# Designing a minibinder for a ThuA-like domain-containing protein

The target is a ThuA-like domain-containing protein, possibly just one domain of it. Its binding site is made almost entirely of loops.

Target sequence: MSGVVLFSGGGDYVDPWHPFVETSAVVADILRDEGFSVDTVLTVDELAERSRGADLLVVNAGGGPQAHPRDADLRAAVDGHTGGLLALHVAATLLPEGDSWEARLGGRWVRGHSMHPERGPIRLVRAEGTSAAELPAVIDTVDEAYSWLRVTGETRVLYRQEYGGEAHPVAWVRDGAAGRSAYSALGHDVEAYDSPAVRALVGRLARWASEPL

Starting binder, 94 residues: VNIRYMTHKELMELLKELIERYKDSDNEDIKKIVDFIEFVLEKYGDDEEIMKYKMFNLFYNIGEGYDFGDFNLTEEEFEIIMYILNKMEEEFEQ

Predicted starting complex, target first:
Amino acid sequence: MSGVVLFSGGGDYVDPWHPFVETSAVVADILRDEGFSVDTVLTVDELAERSRGADLLVVNAGGGPQAHPRDADLRAAVDGHTGGLLALHVAATLLPEGDSWEARLGGRWVRGHSMHPERGPIRLVRAEGTSAAELPAVIDTVDEAYSWLRVTGETRVLYRQEYGGEAHPVAWVRDGAAGRSAYSALGHDVEAYDSPAVRALVGRLARWASEPL
Amino acid sequence: VNIRYMTHKELMELLKELIERYKDSDNEDIKKIVDFIEFVLEKYGDDEEIMKYKMFNLFYNIGEGYDFGDFNLTEEEFEIIMYILNKMEEEFEQ
């Protein structure tokens, strides 16, 4: 049985913008439907305690422009995790100091550069050359269209969304030295997950990321 | 060299005034903001480091998101929030 630790921003990393308790519950349901055993944790102490043996770490939490007081411990817990990683939405802002999170994740929200328009209908289009043929060609949902995310050169983009005349990477995977990583920019609130295609994307990313290199 | 620090007491006074001003507001967005401030004060008010982080993060993100259309704040509400942020930014630039 594949085990997941889901780090939720409903605790130590709470913010006023994201309903992390509700979105983490939806994500946990998606993961259980994929056959995972899911342990949702709200604190860095719980994460450090429970993530060491997990097959997959799922991160549904974000950061600010400066290091969170718990970031040193959070980084240590992530570094100690030897399984896969799936990060969601605002997690692209996590651990702003240094470059290890960006390197592990394969990209980042760049303060002062990345942006999104007002939350609304968005369309993701599958990138050419995607090896996961069962992924939908198009994903429609209601969410924030994350634009101008930085993506590393070793990252394989799975989906883009059009904004301002450009096609922006918004979901990707990465084979890293520490294990597989996947990211989806979707998931501001539960409305994003009303789309069956969004649920399928998250489930497929989790399955892929949990597999050994 | 004049280095000004916003003390924890000064921050708490500004936060309490913000709450008093808008706690009964019909504007959902300012109400959500002050409700979050009350939550943080109740849970973290004795932890100066975490409290300052949570408030700085809150106000910084309001400043960033205001241009995104994330908040329906009046000009007065936004200016008050940016005043607090600017005072906090002076502290963090140390």

The site includes the target's G11 to W17 and G63 to R70 stretches, along with W109, R111, H116, E118, E144 and H188. The binder faces it with its second helix, its third helix and the loop that follows. Nothing here has been made or tested, and all structures and binding effects are computed.

## Round 1: I to M at position 50, G to N at position 69

Would you expect these replacements to loosen the binder's hold?

No, the predicted hold is far tighter, and both carry forward. In the third helix, I50 rests on the target's P69, while the longer, flexible M50 also reaches the target's H68. The binder's loop residue 69 trades a faint contact with the target's E118 for one with W17.

The pose also shifts. The binder's F39 gains the target's V14, its L58 leaves W17, and its E64 loses a salt bridge to R111. Methionine's reach may help, but neither replacement can be credited alone.

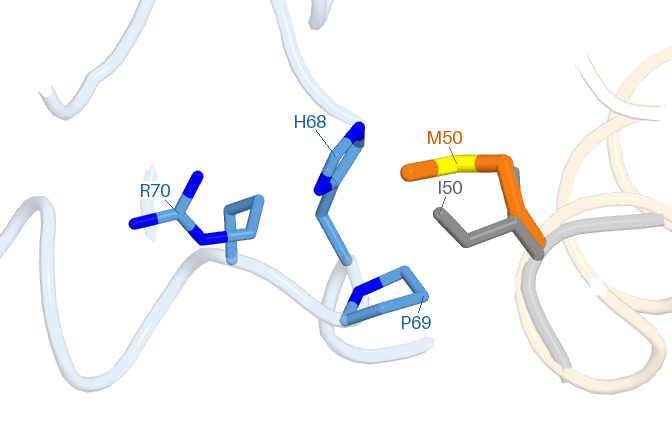
I to M at position 50 near the target's H68, P69 and R70, with the old side chain gray, the new one orange and target residues blue. The close-ups each come from a single predicted structure, whose polar contacts are dashed; the discussion ignores those that don't recur across predictions.

## Round 2: F to K at position 36, N to L at position 61

With these replacements, would you call the binder stronger or weaker?

Far weaker, by prediction, with no reliable pose. Beforehand, F36 in the second helix covers the target's V14, D15 and P16, and N61 in the third lies against W17. A charged lysine probably substitutes poorly for the ring, though the leucine may share the blame.

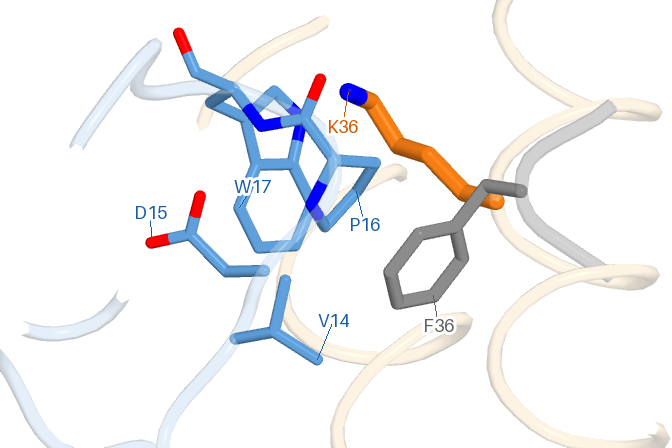
F to K at position 36, laid onto the earlier pose beside the target's V14 to W17.

## Round 3: Y to E at position 44, L to Y at position 58

Hypothetically, would this pair make binding worse or better?

Far worse in the model, which finds no convincing placement. Y44 in the second helix only grazes the target's G11 and D12, while L58 in the third sits against P16. Glutamate might repel D12, or tyrosine might crowd P16.

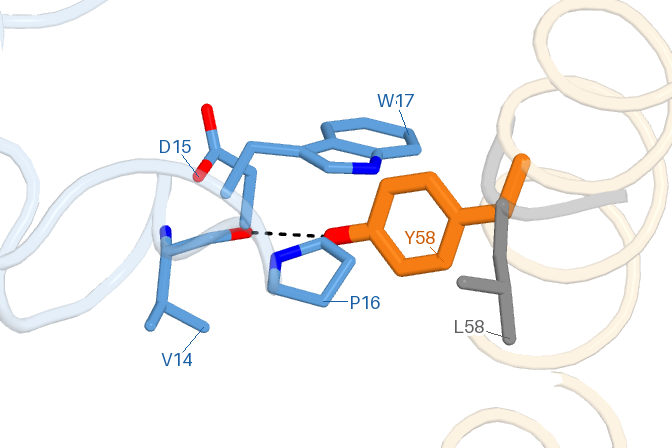
L to Y at position 58 near the target's V14 to W17.

## Round 4: Y to F at position 53, F to A at position 56

True or false: these replacements cost the binder some binding?

False, predicted binding is about the same, and neither is kept. Both sit in the third helix. F53 loses tyrosine's hydrogen bond to the target's G64 backbone but still lies across its A67, H68 and P69. A56 gives up phenylalanine's packing against P65 and Q66.

The lost contacts seem dispensable, although others may compensate: the binder's Y44 now hydrogen-bonds to the target's D12, and its F71 reaches P16.

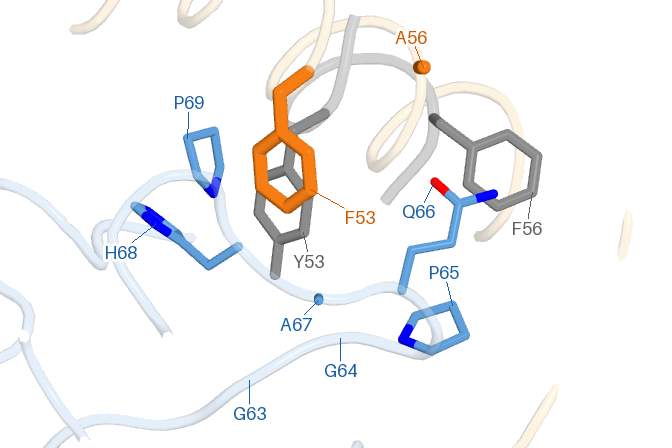
Y to F at position 53 and F to A at position 56, with the target's G63 to P69.

## Round 5: L to F at position 58

How should this variant rank against the best design so far?

Far below it in predicted binding, with no trustworthy pose. Phenylalanine is hydrophobic like leucine, but larger and more rigid. Since it is the only replacement, the result suggests that space beside the target's P16 is limited.

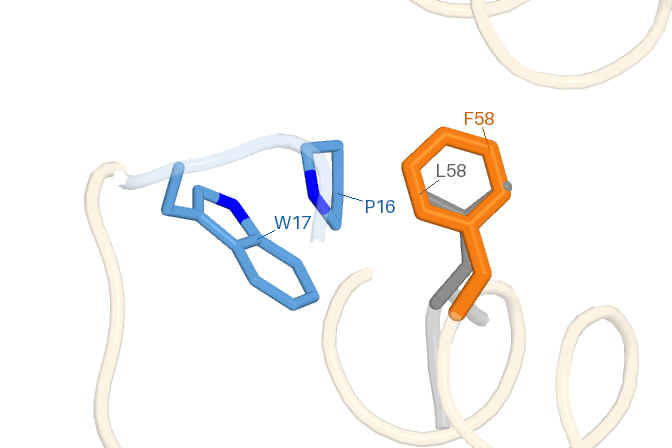
L to F at position 58 beside the target's P16 and W17.

## Round 6: Y to F at position 53, L to R at position 58

What affinity change is expected from this pair?

A large predicted decrease, and the complex cannot be placed with confidence. F53 is tolerated in round 4, so suspicion falls on arginine, which puts a long, charged side chain where leucine meets the target's nonpolar P16.

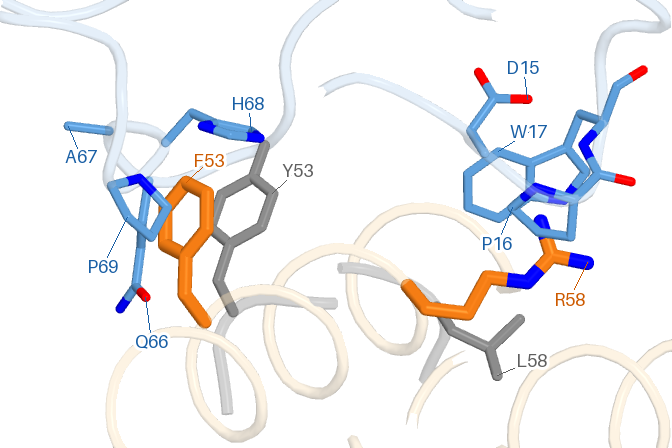
Y to F at position 53 and L to R at position 58, laid onto the earlier pose by the target's D15 to W17 and Q66 to P69.

## Round 7: Y to G at position 53

Would you expect this replacement to loosen the hold?

Yes, the modelled hold is far looser, and no dependable pose emerges. Glycine removes both the hydrogen bond to the target's G64 and the ring covering its A67, H68 and P69. Given round 4, the ring is probably the greater loss. Glycine may also destabilize the helix.

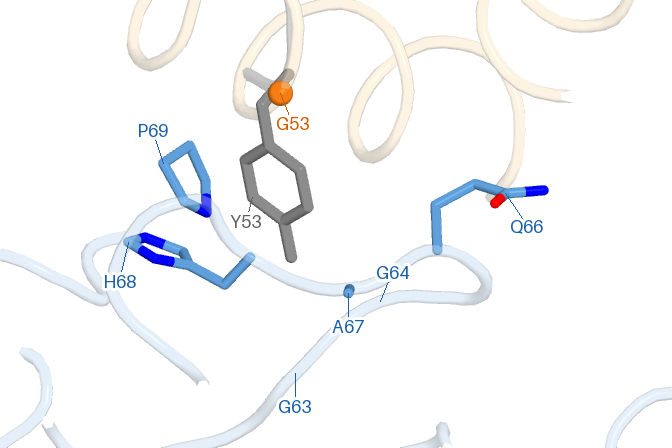
Y to G at position 53 near the target's G63, G64 and Q66 to P69.

## Round 8: N to K at position 72

Would you call this variant a stronger or weaker binder?

Stronger, as predicted, and it becomes the best design so far. N72, in the loop after the third helix, has no lasting contact with the target. The longer, positively charged lysine forms a salt bridge with the target's E118, which likely explains the gain.

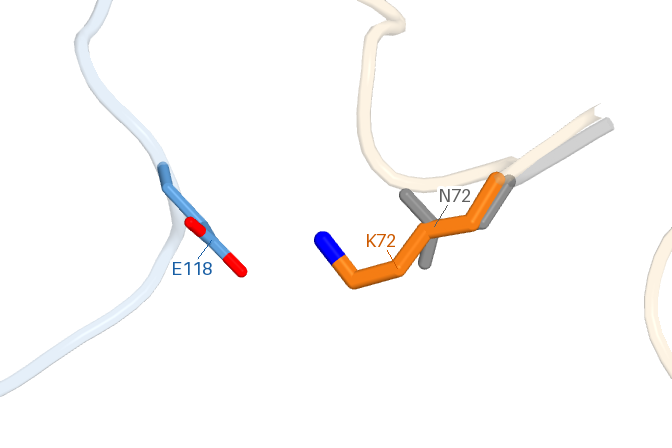
N to K at position 72 with the target's E118.

## Round 9: F to V at position 36

Hypothetically, would this replacement make binding worse or better?

Far worse, by computation. Valine keeps the target's V14 and P16 but no longer reaches D15. Elsewhere, the binder's E49 and F56 lose the target's P69 and P65, and its Y53 moves its hydrogen bond from G64 to A67. New contacts from the binder's Y44 to the target's D12, and from M50 to R70, do not compensate. A small hydrophobic group seems insufficient here.

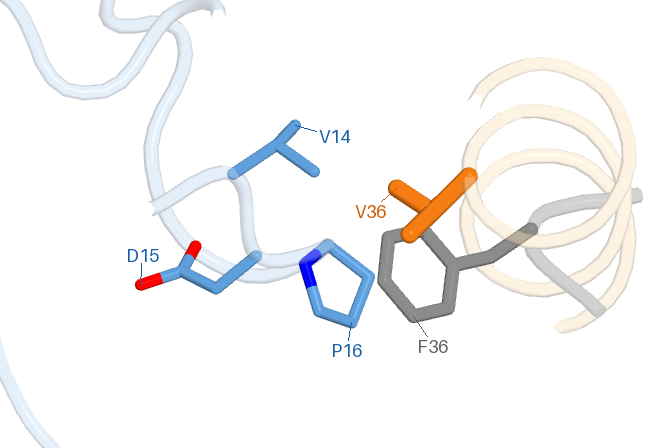
F to V at position 36 against the target's V14, D15 and P16.

## Round 10: K to Q at position 43, Y to I at position 60

True or false: this pair costs the binder some binding?

True, predicted binding falls. In the second helix, Q43 loses lysine's faint touch on the target's G11. In the third, I60 only brushes P65, where tyrosine packs properly. The binder's F56 and N57 also lose P65, while its Y44 gains a hydrogen bond to G11's backbone. Aromatic rings pack well against proline, so uncovering P65 is a plausible cause, though neither replacement is tried alone.

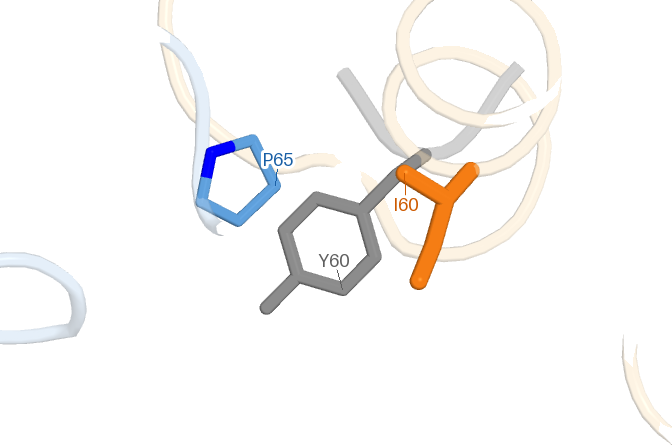
Y to I at position 60 beside the target's P65.

## Round 11: F to Y at position 36, Y to F at position 44

Where should this variant rank against the best design so far?

Above it in predicted binding, so both replacements carry forward. Y36 keeps the ring's packing on the target's V14, D15 and P16 and adds a hydrogen bond to V14's backbone. F44 stays peripheral, skimming G11, D12 and now V14. The added bond is the likelier explanation, but the two effects are not separated.

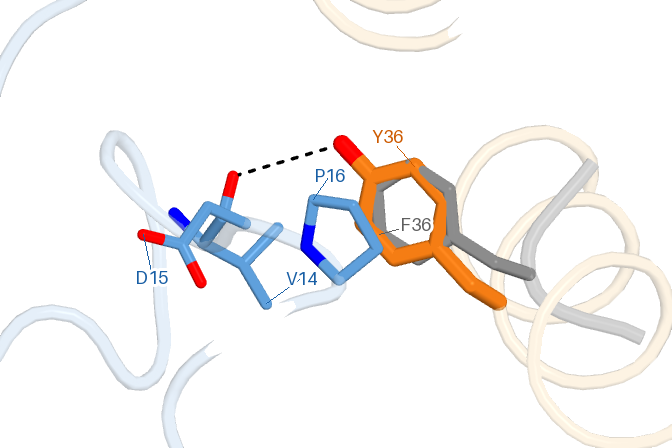
F to Y at position 36 against the target's V14, D15 and P16.

## Round 12: M to A at position 50, L to R at position 58

What is the expected affinity change for this variant?

A steep predicted drop, with no credible pose. Alanine is probably too short to replace methionine against the target's H68 and P69, and arginine again displaces the leucine facing P16. Because R58 also accompanies the drop in round 6, this says little about position 50.

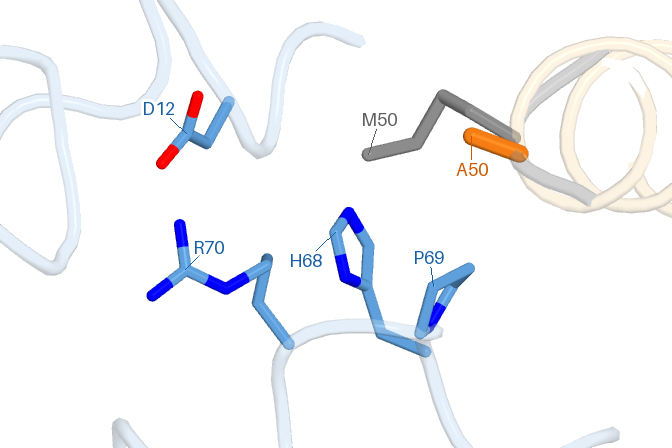
M to A at position 50, laid onto the earlier pose near the target's D12, H68, P69 and R70.

## Round 13: Y to T at position 53, F to V at position 71

Would you expect this pair to loosen the hold?

Yes, greatly, according to the prediction. T53 keeps only the target's P69, losing its A67, H68 and the G64 hydrogen bond. In the binder's loop, V71 still meets the target's W17, as phenylalanine does. The binder's N57 moves from W17 to G64 and Q66, and its L58 picks up W17. The lost contacts point to position 53, though valine may contribute.

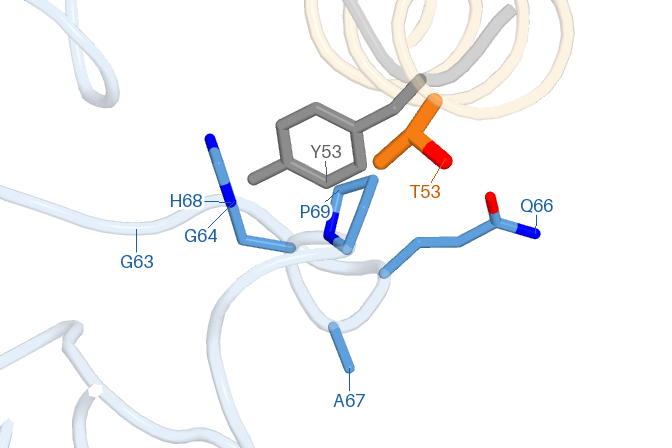
Y to T at position 53 near the target's G63, G64 and Q66 to P69.

## Round 14: D to N at position 70

Would you call the result stronger or weaker?

Neither, as predicted binding is comparable, and the replacement is not kept. The binder's loop residue D70 sits near the target's E144, which is also negative. Neutral asparagine removes that pairing and packs against W17, while the binder's F68 gains the target's M115 and P117. These contacts look favorable and do not explain the flat result.

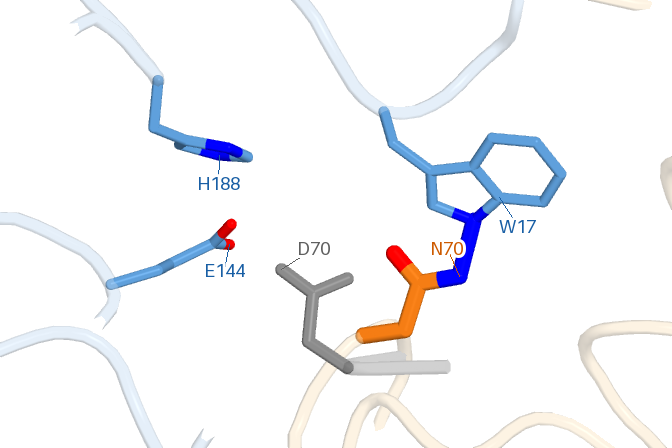
D to N at position 70 with the target's W17, E144 and H188.

## Round 15: E to L at position 49, K to H at position 54

Hypothetically, would these replacements make binding worse or better?

About the same in the model, so the best design so far stands. Both lie in the third helix. L49 rests on the target's P69, as glutamate does. H54 preserves lysine's hydrogen bonds to the D12 and V14 backbone and adds packing against Y13 and V14. The binder's F92 also reaches the target's Q66. Preserving the existing contacts may be why the pair is tolerated.

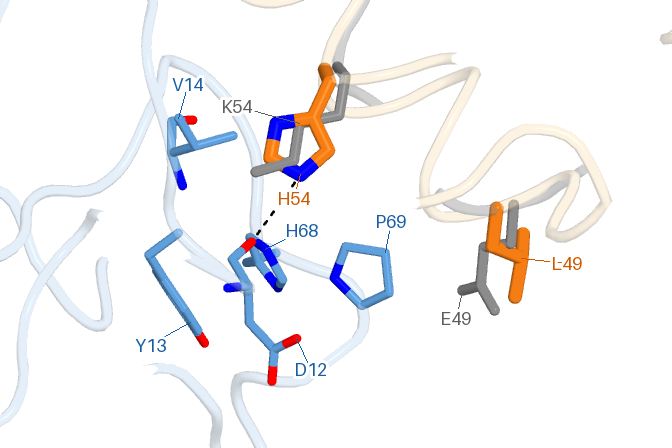
K to H at position 54 and E to L at position 49, with the target's D12 to V14, H68 and P69.

## Round 16: Y to K at position 36

True or false: this replacement costs the binder some binding?

True, and the predicted loss is large. Lysine leaves the target's V14 and D15, hydrogen-bonds to P16's backbone, and lies against P16 and W17. The pose shifts: the binder's K54 loses its bond to the target's D12, N57 loses W17, and L58 slides from P16 to W17. New packing by the binder's F39 and F44 does not offset this. As with valine, losing the ring appears to unsettle the wider interface.

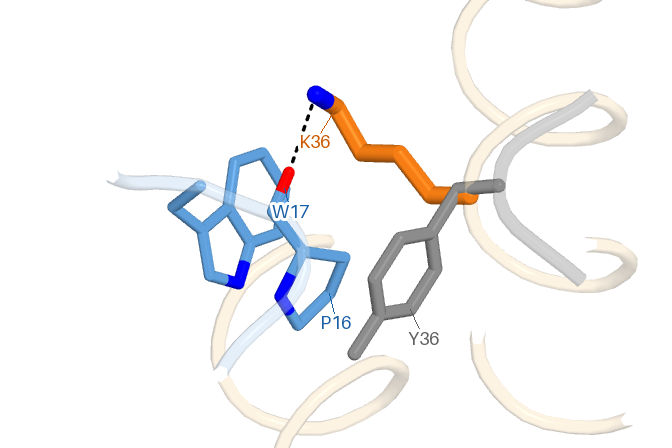
Y to K at position 36 by the target's P16 and W17, with the old binder laid onto the new pose.

## Round 17: Y to L at position 53, F to K at position 68

How should this variant rank against the best design so far?

Far below it in computed binding. L53 keeps the target's H68 and P69 but loses its A67 and the G64 hydrogen bond. In the binder's loop, F68 packs against the target's W109, whereas K68 finds no stable partner. Either lost ring could be responsible.

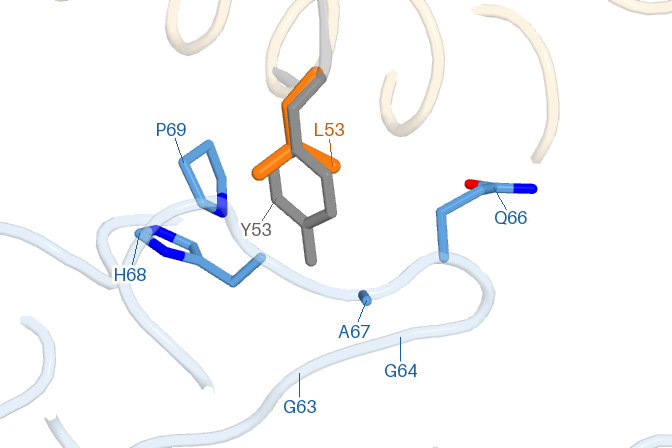
Y to L at position 53 near the target's G63, G64 and Q66 to P69.

## Round 18: E to I at position 49, Y to L at position 53

What affinity change is expected here?

A large predicted decrease, with the pose left uncertain. The original residues both touch the target's P69. Position 49 accepts leucine in round 15, so the missing ring at 53 is the likelier cause, although isoleucine also suits helices less well.

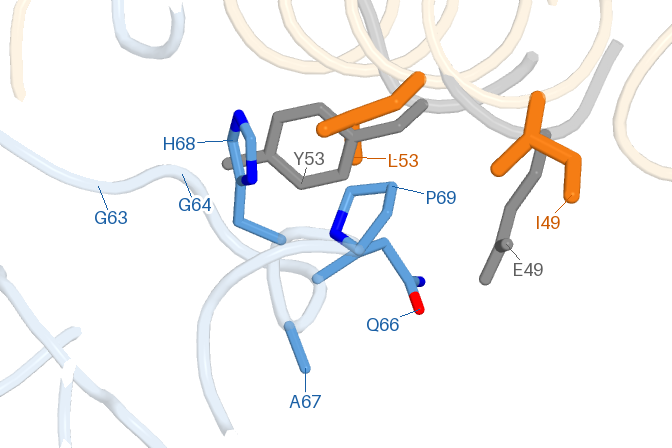
Y to L at position 53 and E to I at position 49, with the target's G63, G64 and Q66 to P69.

## What does this target want from a binder?

The best design overall comes from round 11 and carries Y36, F44, M50, N69 and K72. Its predicted binding is far better than the starting design's, and its modelled interface is confident.

Final binder: VNIRYMTHKELMELLKELIERYKDSDNEDIKKIVDYIEFVLEKFGDDEEMMKYKMFNLFYNIGEGYDFNDFKLTEEEFEIIMYILNKMEEEFEQ

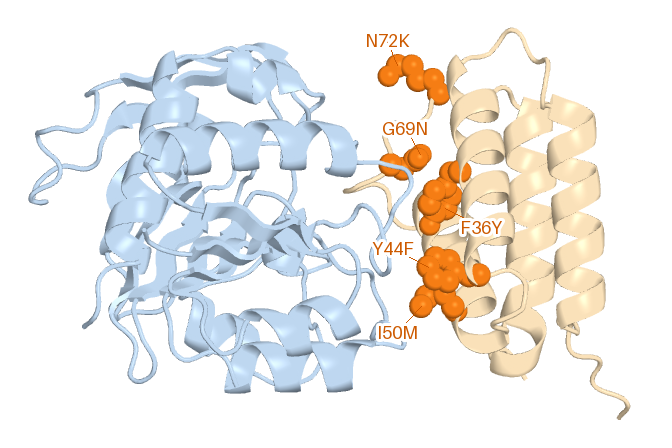
The final complex, with the target pale blue, the binder pale orange and side chains that differ from the start as orange spheres.

The predictions favor aromatic rings at binder positions 36 and 53, covering the target's V14 to P16 and A67 to P69. Tyrosine at 36 adds a backbone hydrogen bond, while the hydroxyl at 53 appears optional. They also favor leucine at 58 against the target's P16 and lysine at 72 opposite E118.

With less certainty, they favor methionine at binder position 50 against the target's H68 and P69, tyrosine at 60 on P65, and a side chain at 54 that hydrogen-bonds to the D12 and V14 backbone. The binder's N57, N61 and F71 surround the target's W17, N61 also bonds to R111, and F68 meets W109, but their individual worth is untested. Binder positions 49, 56 and 70 seem more forgiving.

The predictions weigh most heavily against giving up the ring at 36 or 53, and against putting an aromatic ring or arginine at 58.